The site poses a problem of mixed chemistry: on a mostly helical surface, leucine, isoleucine, valine and tryptophan side chains lie among arginines and acidic residues. A binder has to cover nonpolar surface while accommodating charges that are costly to take out of water. The target is a VapC family toxin from a type II toxin-antitoxin system of Pseudonocardia, and the starting binder is an 86-residue minibinder that meets it with helices 2 and 3.

Target sequence: MTDIEVVIDTSVLVKWLHADNETEVAEPRVIREAHREGRLTAYILDVTPYELGNMLVGSLRWAPDRVADLLDTLLVICGPPLTPAPAWRRDAATLTTEHRLSFYDASFAAAARAMGTPLISADKKLLKPDLAMTATQFVEEHGNHIRKTP

Starting binder: MDDREELIEILKKVIKLWKKLYNSGDNSEELSEIVEEIREIYKDLRKIKRKVKDDEELKKFYDEIEFMFMSLVFDQFDKLIELANQ

Here is the predicted structure of the unmutated complex.
């Protein structure tokens, strides 16, 4: 049994759903399948359903019932979203200022830091200061464990 | 109902729901009903997990049911994505 834990942000999560105009699709889906098989645990933050819902309705034009059903299903898949503790909200505010991030982006980084887990992201604003790693970097680093052999 | 019987009842719900999902095709109303049933089974699993945590045999049975349930939930997730992308 594995204790691999990660935080994923919306930029990675969207690649579980959609491939059009997306780069790096295979590696986020390896993470999804590893989570499905119990080889790792992927966490989301409490804001992630709102961000995803906004994207599904606004950008992808999904029908409202499909959006609602998908979000309800996601919350069973990923379990209860992480919610901020006072200490990591303070860290998030510091990271926002230090790296010129949105408070939302900084909150993903702060949550992962508080848990001692990687943050997986496709967002350059999180990658550039090394607050996150790409799905590709993560999969390469954990290769054999998170990939199912044929 | 004892804890083993409760687990068996949950397993029956998972199997029945898996068959419903397999047979649903692209029926939107039925898929929404499946999501509601997923939420109910999830509630049942969280409740029984606490009851069986200290019984090695029942915990193992719980883990098998949870694995089957999560597989079903991912199948539903994939189906919703497939239909939305048509």
């Amino acid at each position: 049994m594995t204790d691999i834990e990660v935080v994923i942000d919306t930029s990675v999560l969207v690649k579980w759903l959609h491939a059009d105009n997306e780069t790096e699709v295979a590696e986020p889906r390896v993470i999804r399948e590893a989570h499905r098989e119990g080889r790792l645990t992927a966490y989301i933050l409490d804001v992630t359903p709102y961000e995803l819902g906004n994207m599904l309705v606004g950008s992808l034009r999904w029908a409202p019932d499909r959006v609602a059903d998908l979000l309800d299903t996601l919350l069973v898949i990923c379990g209860p979203p992480l919610t901020p503790a006072p200490a990591w909200r303070r860290d998030a505010a510091t990271l926002t200022t230090e790296h010129r991030l949105s408070f939302y982006d900084a909150s993903f980084a702060a949550a992962a830091r508080a848990m001692g887990t990687p943050l997986i992201s496709a967002d350059k604003k999180l990658l550039k200061p090394d607050l996150a790693m790409t799905a590709t970097q993560f999969v390469e680093e954990h290769g054999n464990h998170i990939r199912k052999t044929p | 109902m004892d804890d083993r019987e409760e687990l068996i009842e949950i397993l029956k719900k998972v199997i029945k729901l898996w068959k419903k999902l397999y047979n649903s095709g692209d029926n939107s109303e039925e898929l929404s009903e499946i999501v509601e049933e997923i939420r109910e089974i999830y509630k049942d699993l969280r409740k029984i997990k606490r009851k069986v945590k200290d019984d090695e045999e029942l915990k193992k049975f719980y883990d098998e049911i949870e694995f089957m349930f999560m597989s079903l939930v991912f199948d539903q997730f994939d189906k919703l994505i497939e239909l939305a992308n048509q």

Every structure and effect on binding described here is a computed prediction, plausible perhaps, but never measured. Each candidate is built on the best design so far, called the baseline, and compared with it. Residues belong to the binder unless identified as the target's.

## Candidate 1: V35I/F69L

Carrying V35I/F69L, the binder is predicted to bind less well than the baseline. On helix 2, Ile35 lies against target Asp69 and Asp72 just as valine does. On helix 3, Leu69 loses the phenylalanine's contact with target Val76. That shorter reach is a plausible cause, though the two mutations are not separated.

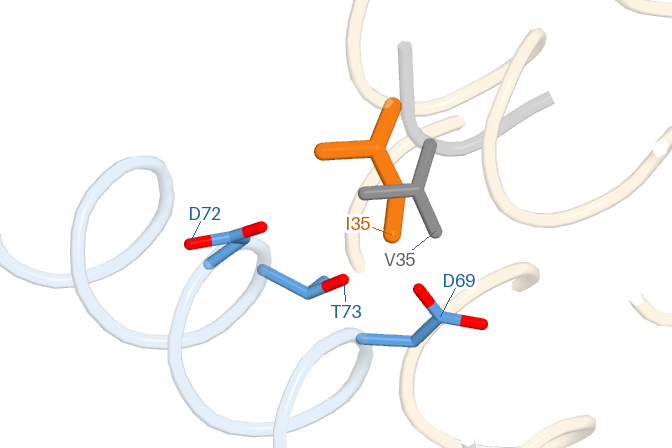
V35I beside target Asp69, Asp72 and Thr73, with the old side chain gray, the new one orange and target residues blue. Throughout, dashed lines are the polar contacts of just the one model drawn; the text goes by what most predictions agree on, which may be fewer bonds.

## Candidate 2: F74Y/L80M/I81S

The F74Y/L80M/I81S combination sharply reduces predicted affinity. Tyr74 trades target His35 for Arg32, and Met80 spreads onto target Arg66 and Thr73. Ser81 keeps target Leu17 but gives up Leu70, while Asp78 loses its salt bridge to target Arg36. Placing hydroxyls against nonpolar surface may account for part of the cost.

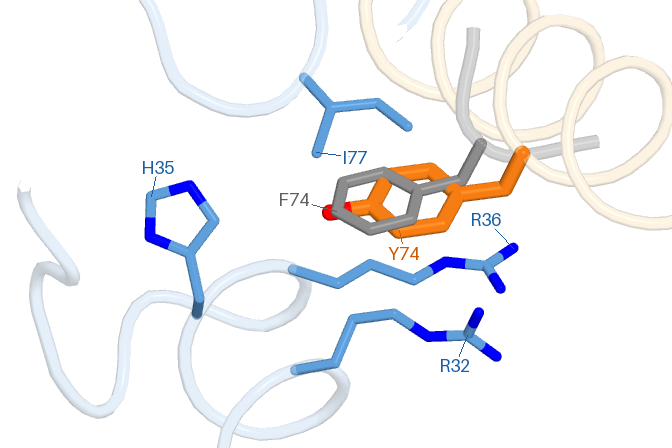
F74Y with target Arg32, His35, Arg36 and Ile77.

## Candidate 3: R39H/L80S

For R39H/L80S, predicted binding is about flat, and the baseline stays. Ser80 exchanges leucine's packing against target Asp69 and Leu70 for a hydrogen bond to target Arg66. His39 retains contact with target Asp72, hydrogen-bonds to its backbone and reaches target Val76. The new interactions may offset the lost packing.

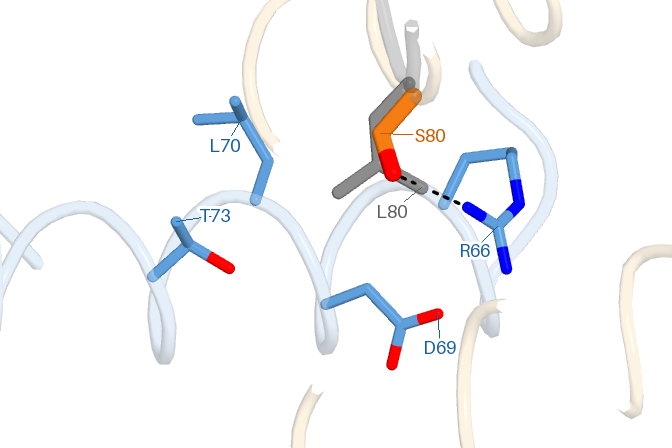
L80S with target Arg66, Asp69, Leu70 and Thr73.

## Candidate 4: S28Y/V35P/F67I

Under S28Y/V35P/F67I, the modelled interaction is disfavoured. Tyr28 rests against target Arg66, where serine makes a hydrogen bond, and bonds to target Asp69, which Ser32 releases. Pro35 loses target Asp72, and Ile67 loses target Glu37. Proline lacks a backbone amide hydrogen, so it may also disturb helix 2.

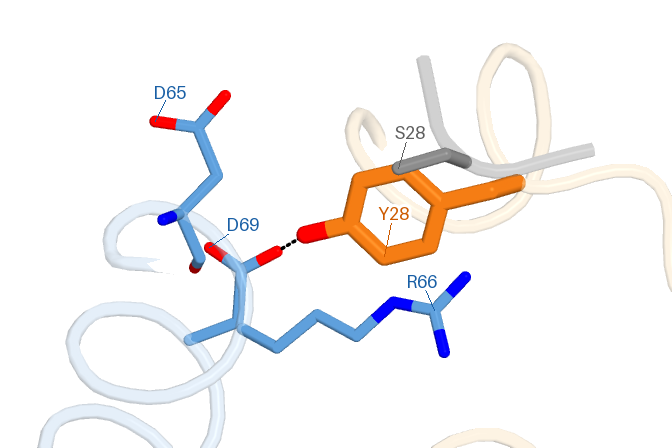
S28Y with target Asp65, Arg66 and Asp69.

## Candidate 5: I38L/F67V

I38L/F67V is expected to improve binding and becomes the baseline. Both positions loosen their own contacts: Leu38 only grazes target Val76, and Val67 only grazes target Glu37 and Arg36. Elsewhere, despite some losses, Met70 gains target Arg36, Gln76 gains target Thr73 and Ile81 gains target Trp62. The benefit may therefore be indirect, arising from how helix 3 settles.

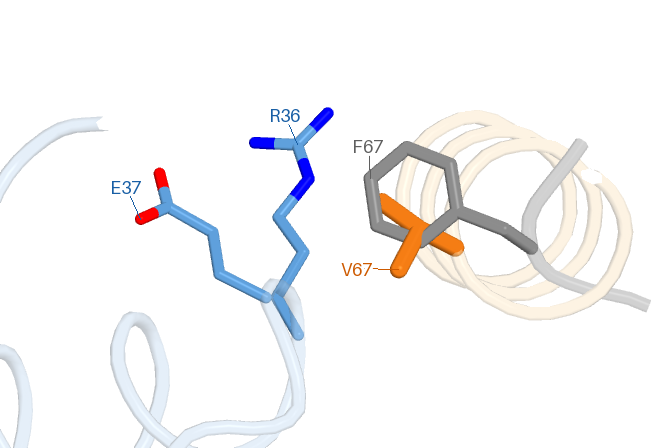
F67V with target Arg36 and Glu37.

## Candidate 6: Y42L/F69I/V73I/A84M

The computed outlook for Y42L/F69I/V73I/A84M is strongly negative. Removing the rings at 42 and 69 largely removes their contact with target Val76. Ile73 keeps valine's partners, and Met84 adds target Arg66 to Trp62. Ser32 and Val35 both let go of target Asp69, suggesting that helix 2 sits less well.

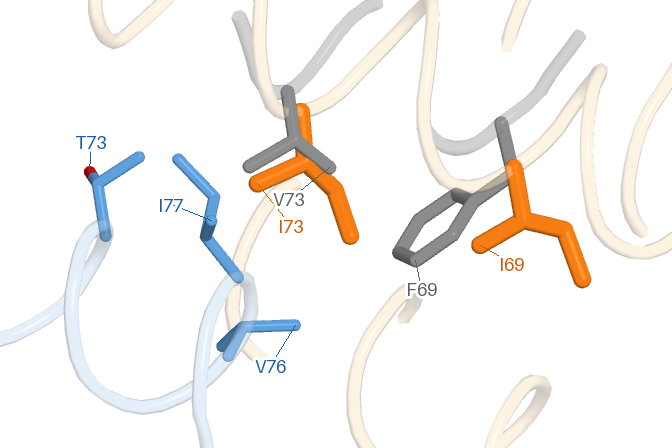
V73I and F69I with target Thr73, Val76 and Ile77.

## Candidate 7: L31M/D75N/Q76D/A84I

With L31M/D75N/Q76D/A84I, the binder is severely impaired in predicted binding. No reliable arrangement of the complex emerges, so the new contacts are unknown. In the baseline, Asp75 pairs with target Arg36, Gln76 meets target Thr73, Ala84 meets target Trp62 and Leu31 is marginal. Neutralising Asp75 could hurt, but that is conjecture.

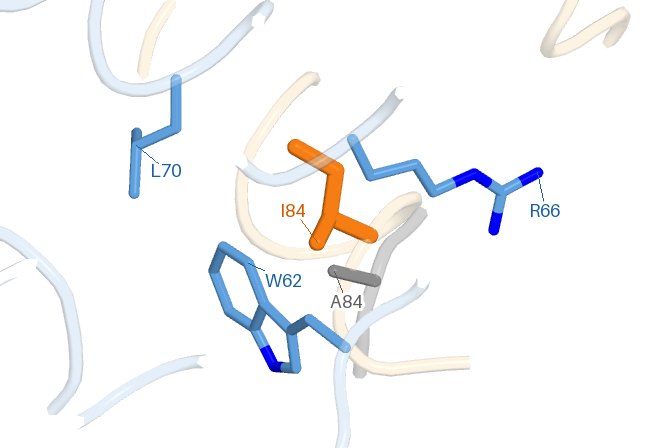
A84I with target Trp62, Arg66 and Leu70.

## Candidate 8: L80M/A84V

The L80M/A84V pair reduces modelled affinity. Both side chains reach further, Met80 to target Thr73 and Val84 to target Arg66. Their neighbours retreat, however: Gln76 from target Thr73, Ile81 from target Trp62 and Leu83 from target Arg66. The new side chains may simply displace existing packing at this end of helix 3.

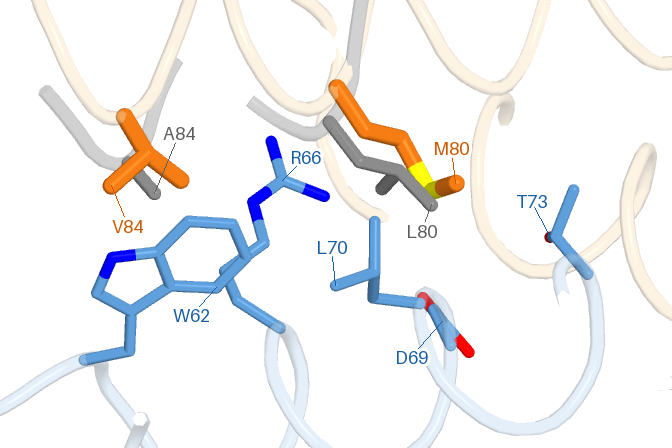
L80M and A84V with target Trp62, Arg66, Asp69, Leu70 and Thr73.

## Candidate 9: L38H/M70I

For L38H/M70I, predicted binding is down. His38 finds no stable partner, whereas leucine brushes target Val76. Ile70 fails to reproduce methionine's packing against target Arg36 and Ile77, and Ile81 loses target Trp62. A short, branched side chain may lack the reach that position 70 needs.

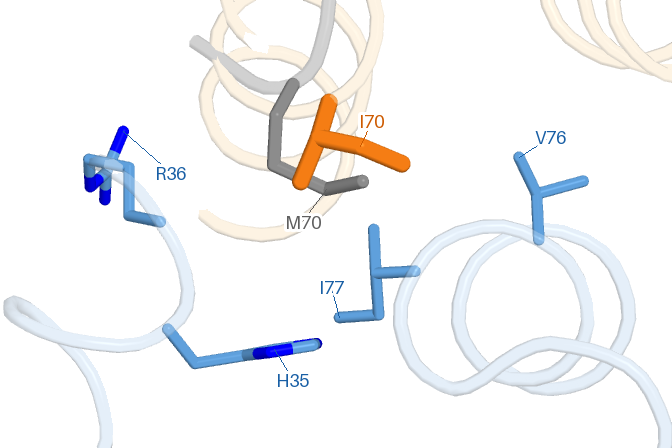
M70I with target His35, Arg36, Val76 and Ile77.

## Candidate 10: S28D/M70L/L80I

Under S28D/M70L/L80I, the interaction is predicted to be disfavoured. Asp28 turns the hydrogen bond with target Arg66 into a salt bridge, and Ile80 keeps target Asp69 and Leu70. Leu70, however, only skims target His35, Arg36 and Ile77. Branching at 70 is again a suspect, and an exposed salt bridge may offer little in return.

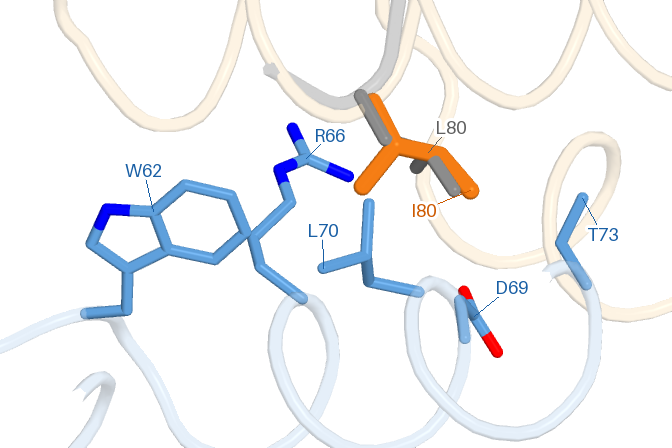
L80I with target Trp62, Arg66, Asp69, Leu70 and Thr73.

## Candidate 11: S32Y/S71D/I81V

S32Y/S71D/I81V is expected to weaken binding. Tyr32 forfeits serine's hydrogen bond to target Asp69, and the smaller Val81 no longer reaches target Leu70. Asp71 gains a salt bridge to target Arg36, but Asp78 loses its own to target Arg32, so the added charge may bring no net benefit.

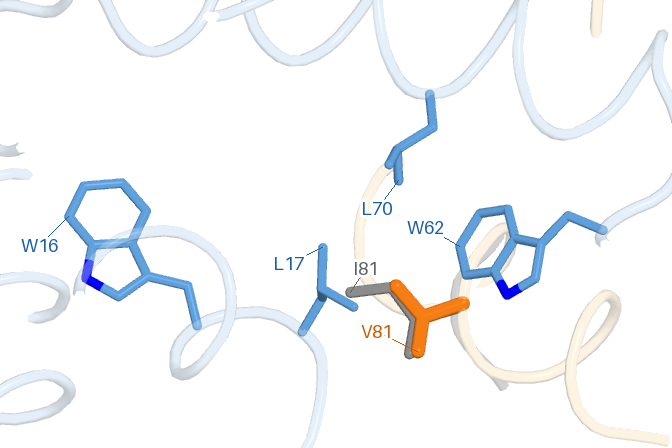
I81V with target Trp16, Leu17, Trp62 and Leu70.

## Candidate 12: R39Q/D63F/L80I

The predicted outlook for R39Q/D63F/L80I is positive, and all three mutations enter the baseline. Phe63, on helix 3, lies against target Met1, whereas aspartate has no stable partner. Gln39 stays peripheral, Ile80 keeps leucine's contacts and Ala84 gains target Arg66. The new nonpolar contact at 63 is an attractive explanation, although no candidate isolates it.

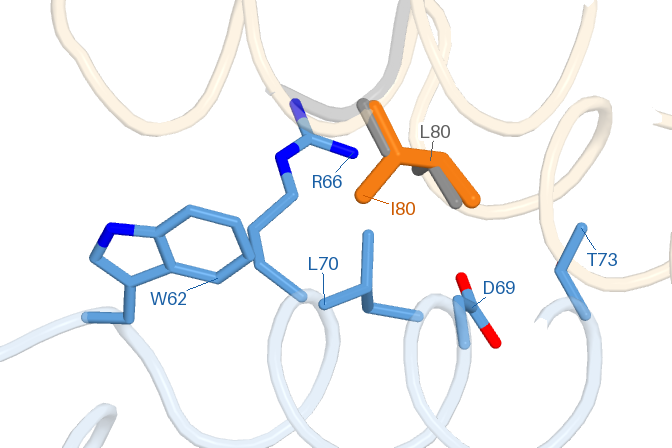
L80I among target Trp62, Arg66, Asp69, Leu70 and Thr73.

## Candidate 13: N27T/L31I/V73A/L83K

Carrying N27T/L31I/V73A/L83K, the binder improves in predicted binding and becomes the baseline. Loop position 27 remains out of steady contact. Ile31 closes onto target Arg66 as Lys83 draws away from it, and Ala73 gives up most of valine's contact with target Val76 and Ile77. Meanwhile Ser71 gains a hydrogen bond to target Arg36, and Gln39 meets target Asp72. Less bulk at 73 may let the neighbours sit better.

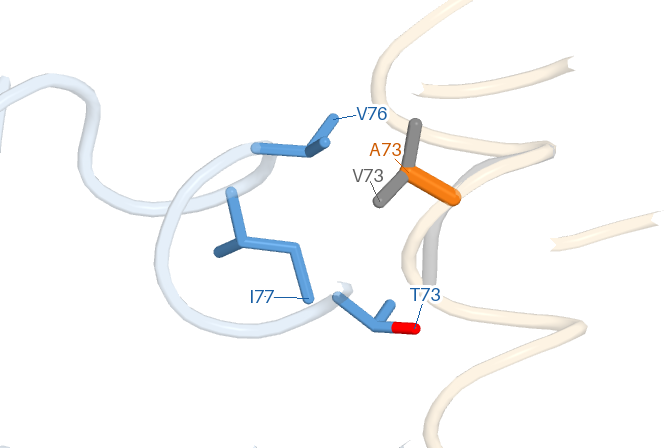
V73A with target Thr73, Val76 and Ile77.

## Candidate 14: I31N/L38R/Y42F/F63W

The I31N/L38R/Y42F/F63W combination greatly reduces computed affinity. Asn31 loses target Arg66, Arg38 moves onto target Val76, and Phe42 leaves that valine for target Gly79 and Pro80. Trp63 keeps target Met1 but loses target Gly38. The hydrogen bonds from Ser28 and Ser32 to the target also disappear, which suggests that helix 2 is displaced.

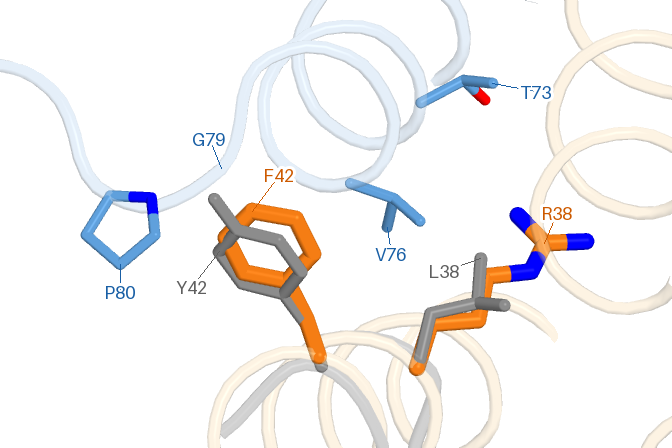
Y42F and L38R with target Thr73, Val76, Gly79 and Pro80, the old binder superimposed on the new pose.

## Candidate 15: E66K/A73S

For E66K/A73S, modelled binding is essentially flat, and neither mutation is kept. Glu66 only brushes target Met1 and Lys66 has no stable partner, so the charge reversal has little to disrupt. Ser73, like alanine, lightly touches target Thr73, Val76 and Ile77. Small size may matter more than polarity here.

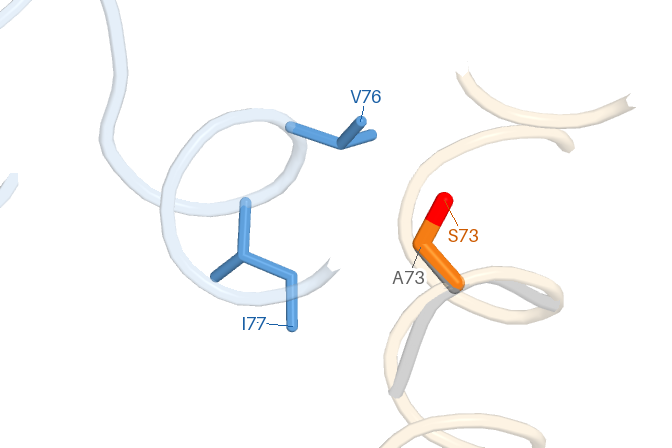
A73S with target Val76 and Ile77.

## Candidate 16: S28A/S32L/F74D/D78E

Under S28A/S32L/F74D/D78E, the computed interaction is disfavoured. Ala28 and Leu32 cannot make the serines' hydrogen bonds to target Asp65, Arg66 and Asp69. Asp74 forms salt bridges with target Arg32 and Arg36 but abandons the ring's contacts with target Trp16, His35 and Ile77. Glu78 preserves the bridge to target Arg32. The extra charge pairing apparently cannot repay these losses.

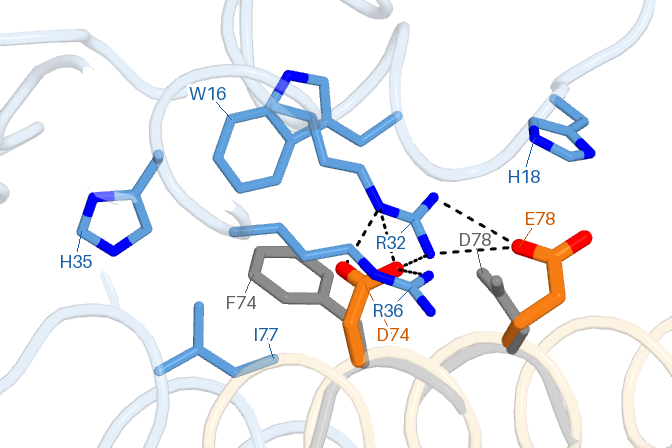
F74D and D78E with target Trp16, Arg32, His35, Arg36 and Ile77.

## Candidate 17: M70K/S71G

M70K/S71G is expected to leave binding about as it is, and is not carried forward. Lys70 keeps target His35 and trades target Ile77 for Arg36, its long, unbranched chain plausibly standing in for methionine. Gly71 hydrogen-bonds to target Arg36 through its backbone, replacing the bond from serine.

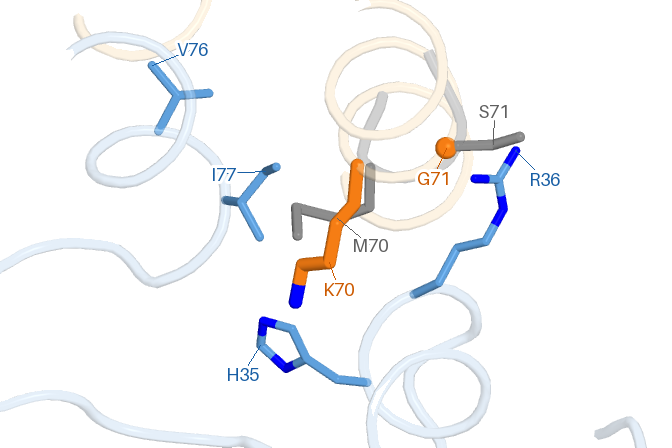
M70K and S71G with target His35, Arg36, Val76 and Ile77.

## Candidate 18: F63A/A73L/D78E

The modelled outlook for F63A/A73L/D78E is strongly negative. Ala63 loses the ring's contacts with target Met1 and Gly38. Leu73 puts bulk back against target Val76 and Ile77. Glu78 lacks the bridge to target Arg32 and sits near the like charge of target Glu33. Since glutamate keeps that bridge in candidate 16, its placement probably depends on the accompanying mutations.

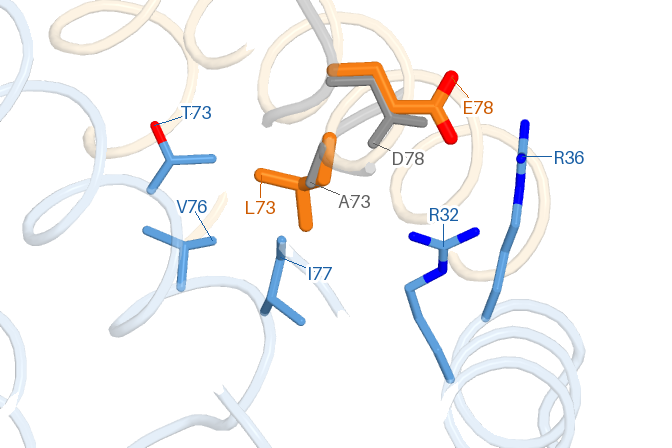
A73L and D78E with target Arg32, Arg36, Thr73, Val76 and Ile77.

## Candidate 19: K49L/S71T/F74S/D78A

With K49L/S71T/F74S/D78A, the binder is predicted to bind far less well than the baseline. Of the ring's broad contacts, Ser74 retains only target Arg36. Ala78 cannot pair with target Arg32, and the bonds from positions 71 and 75 to target Arg36 also go. Leu49 loses just a glancing touch on target Met1. Stripping both packing and charge pairing from one patch likely explains the large drop.

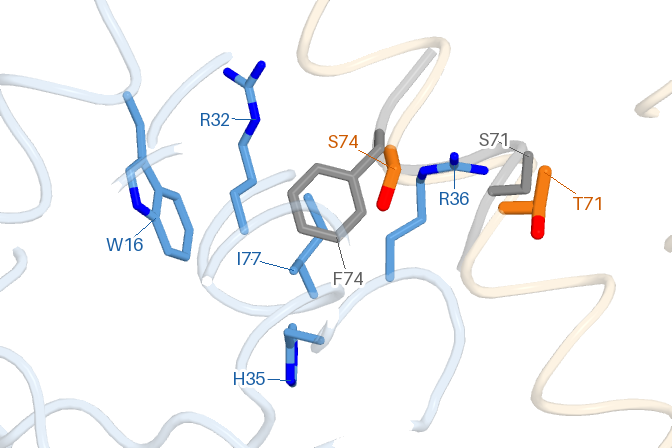
F74S and S71T with target Trp16, Arg32, His35, Arg36 and Ile77.

## The resulting design and what the target favours

The best design is candidate 13, which carries N27T/L31I/I38L/R39Q/D63F/F67V/V73A/L80I/L83K, accumulated from candidates 5, 12 and 13. Its interface is modelled with confidence, and its predicted binding is far better than that of the starting binder.

Final binder: MDDREELIEILKKVIKLWKKLYNSGDTSEEISEIVEELQEIYKDLRKIKRKVKDDEELKKFYFEIEVMFMSLAFDQFDKIIEKANQ

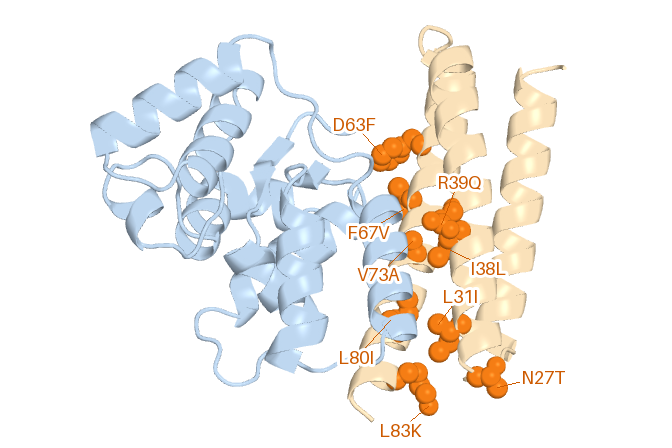
The whole final complex, with the target pale blue, the binder pale orange and side chains that differ from the start as orange spheres.

Every candidate combines mutations, so preferences at single positions are inferences. The predictions favour a nonpolar core on helix 3. Phe74 covers target Trp16, His35, Ile77 and the nearby arginines, and Ile81 meets target Leu17, Trp62 and Leu70. Between them Phe77, never varied, lies across target Leu17, Leu70, Thr73, Leu74 and Ile77. Around this core, the favoured designs have aromatic rings at 42 and 69 against target Val76, phenylalanine at 63 against target Met1, and a long, unbranched side chain at 70. Small residues appear to suit 73 and 84. Position 80 accommodates leucine, isoleucine or, alongside R39H, serine, while methionine appears only in poorer candidates.

At the polar edges, the predictions favour Asp75 and Asp78 opposite target Arg36 and Arg32, with Ser28 and Ser32 hydrogen-bonding to target Asp65, Arg66 and Asp69. Every candidate seen to lose the Ser32 bond has weaker predicted binding. The predictions argue against replacing Phe74 with a more polar residue, shrinking Ile81, branching at 70, enlarging 73 or 84 much beyond alanine, and adding a salt bridge at the expense of existing packing or hydrogen bonds.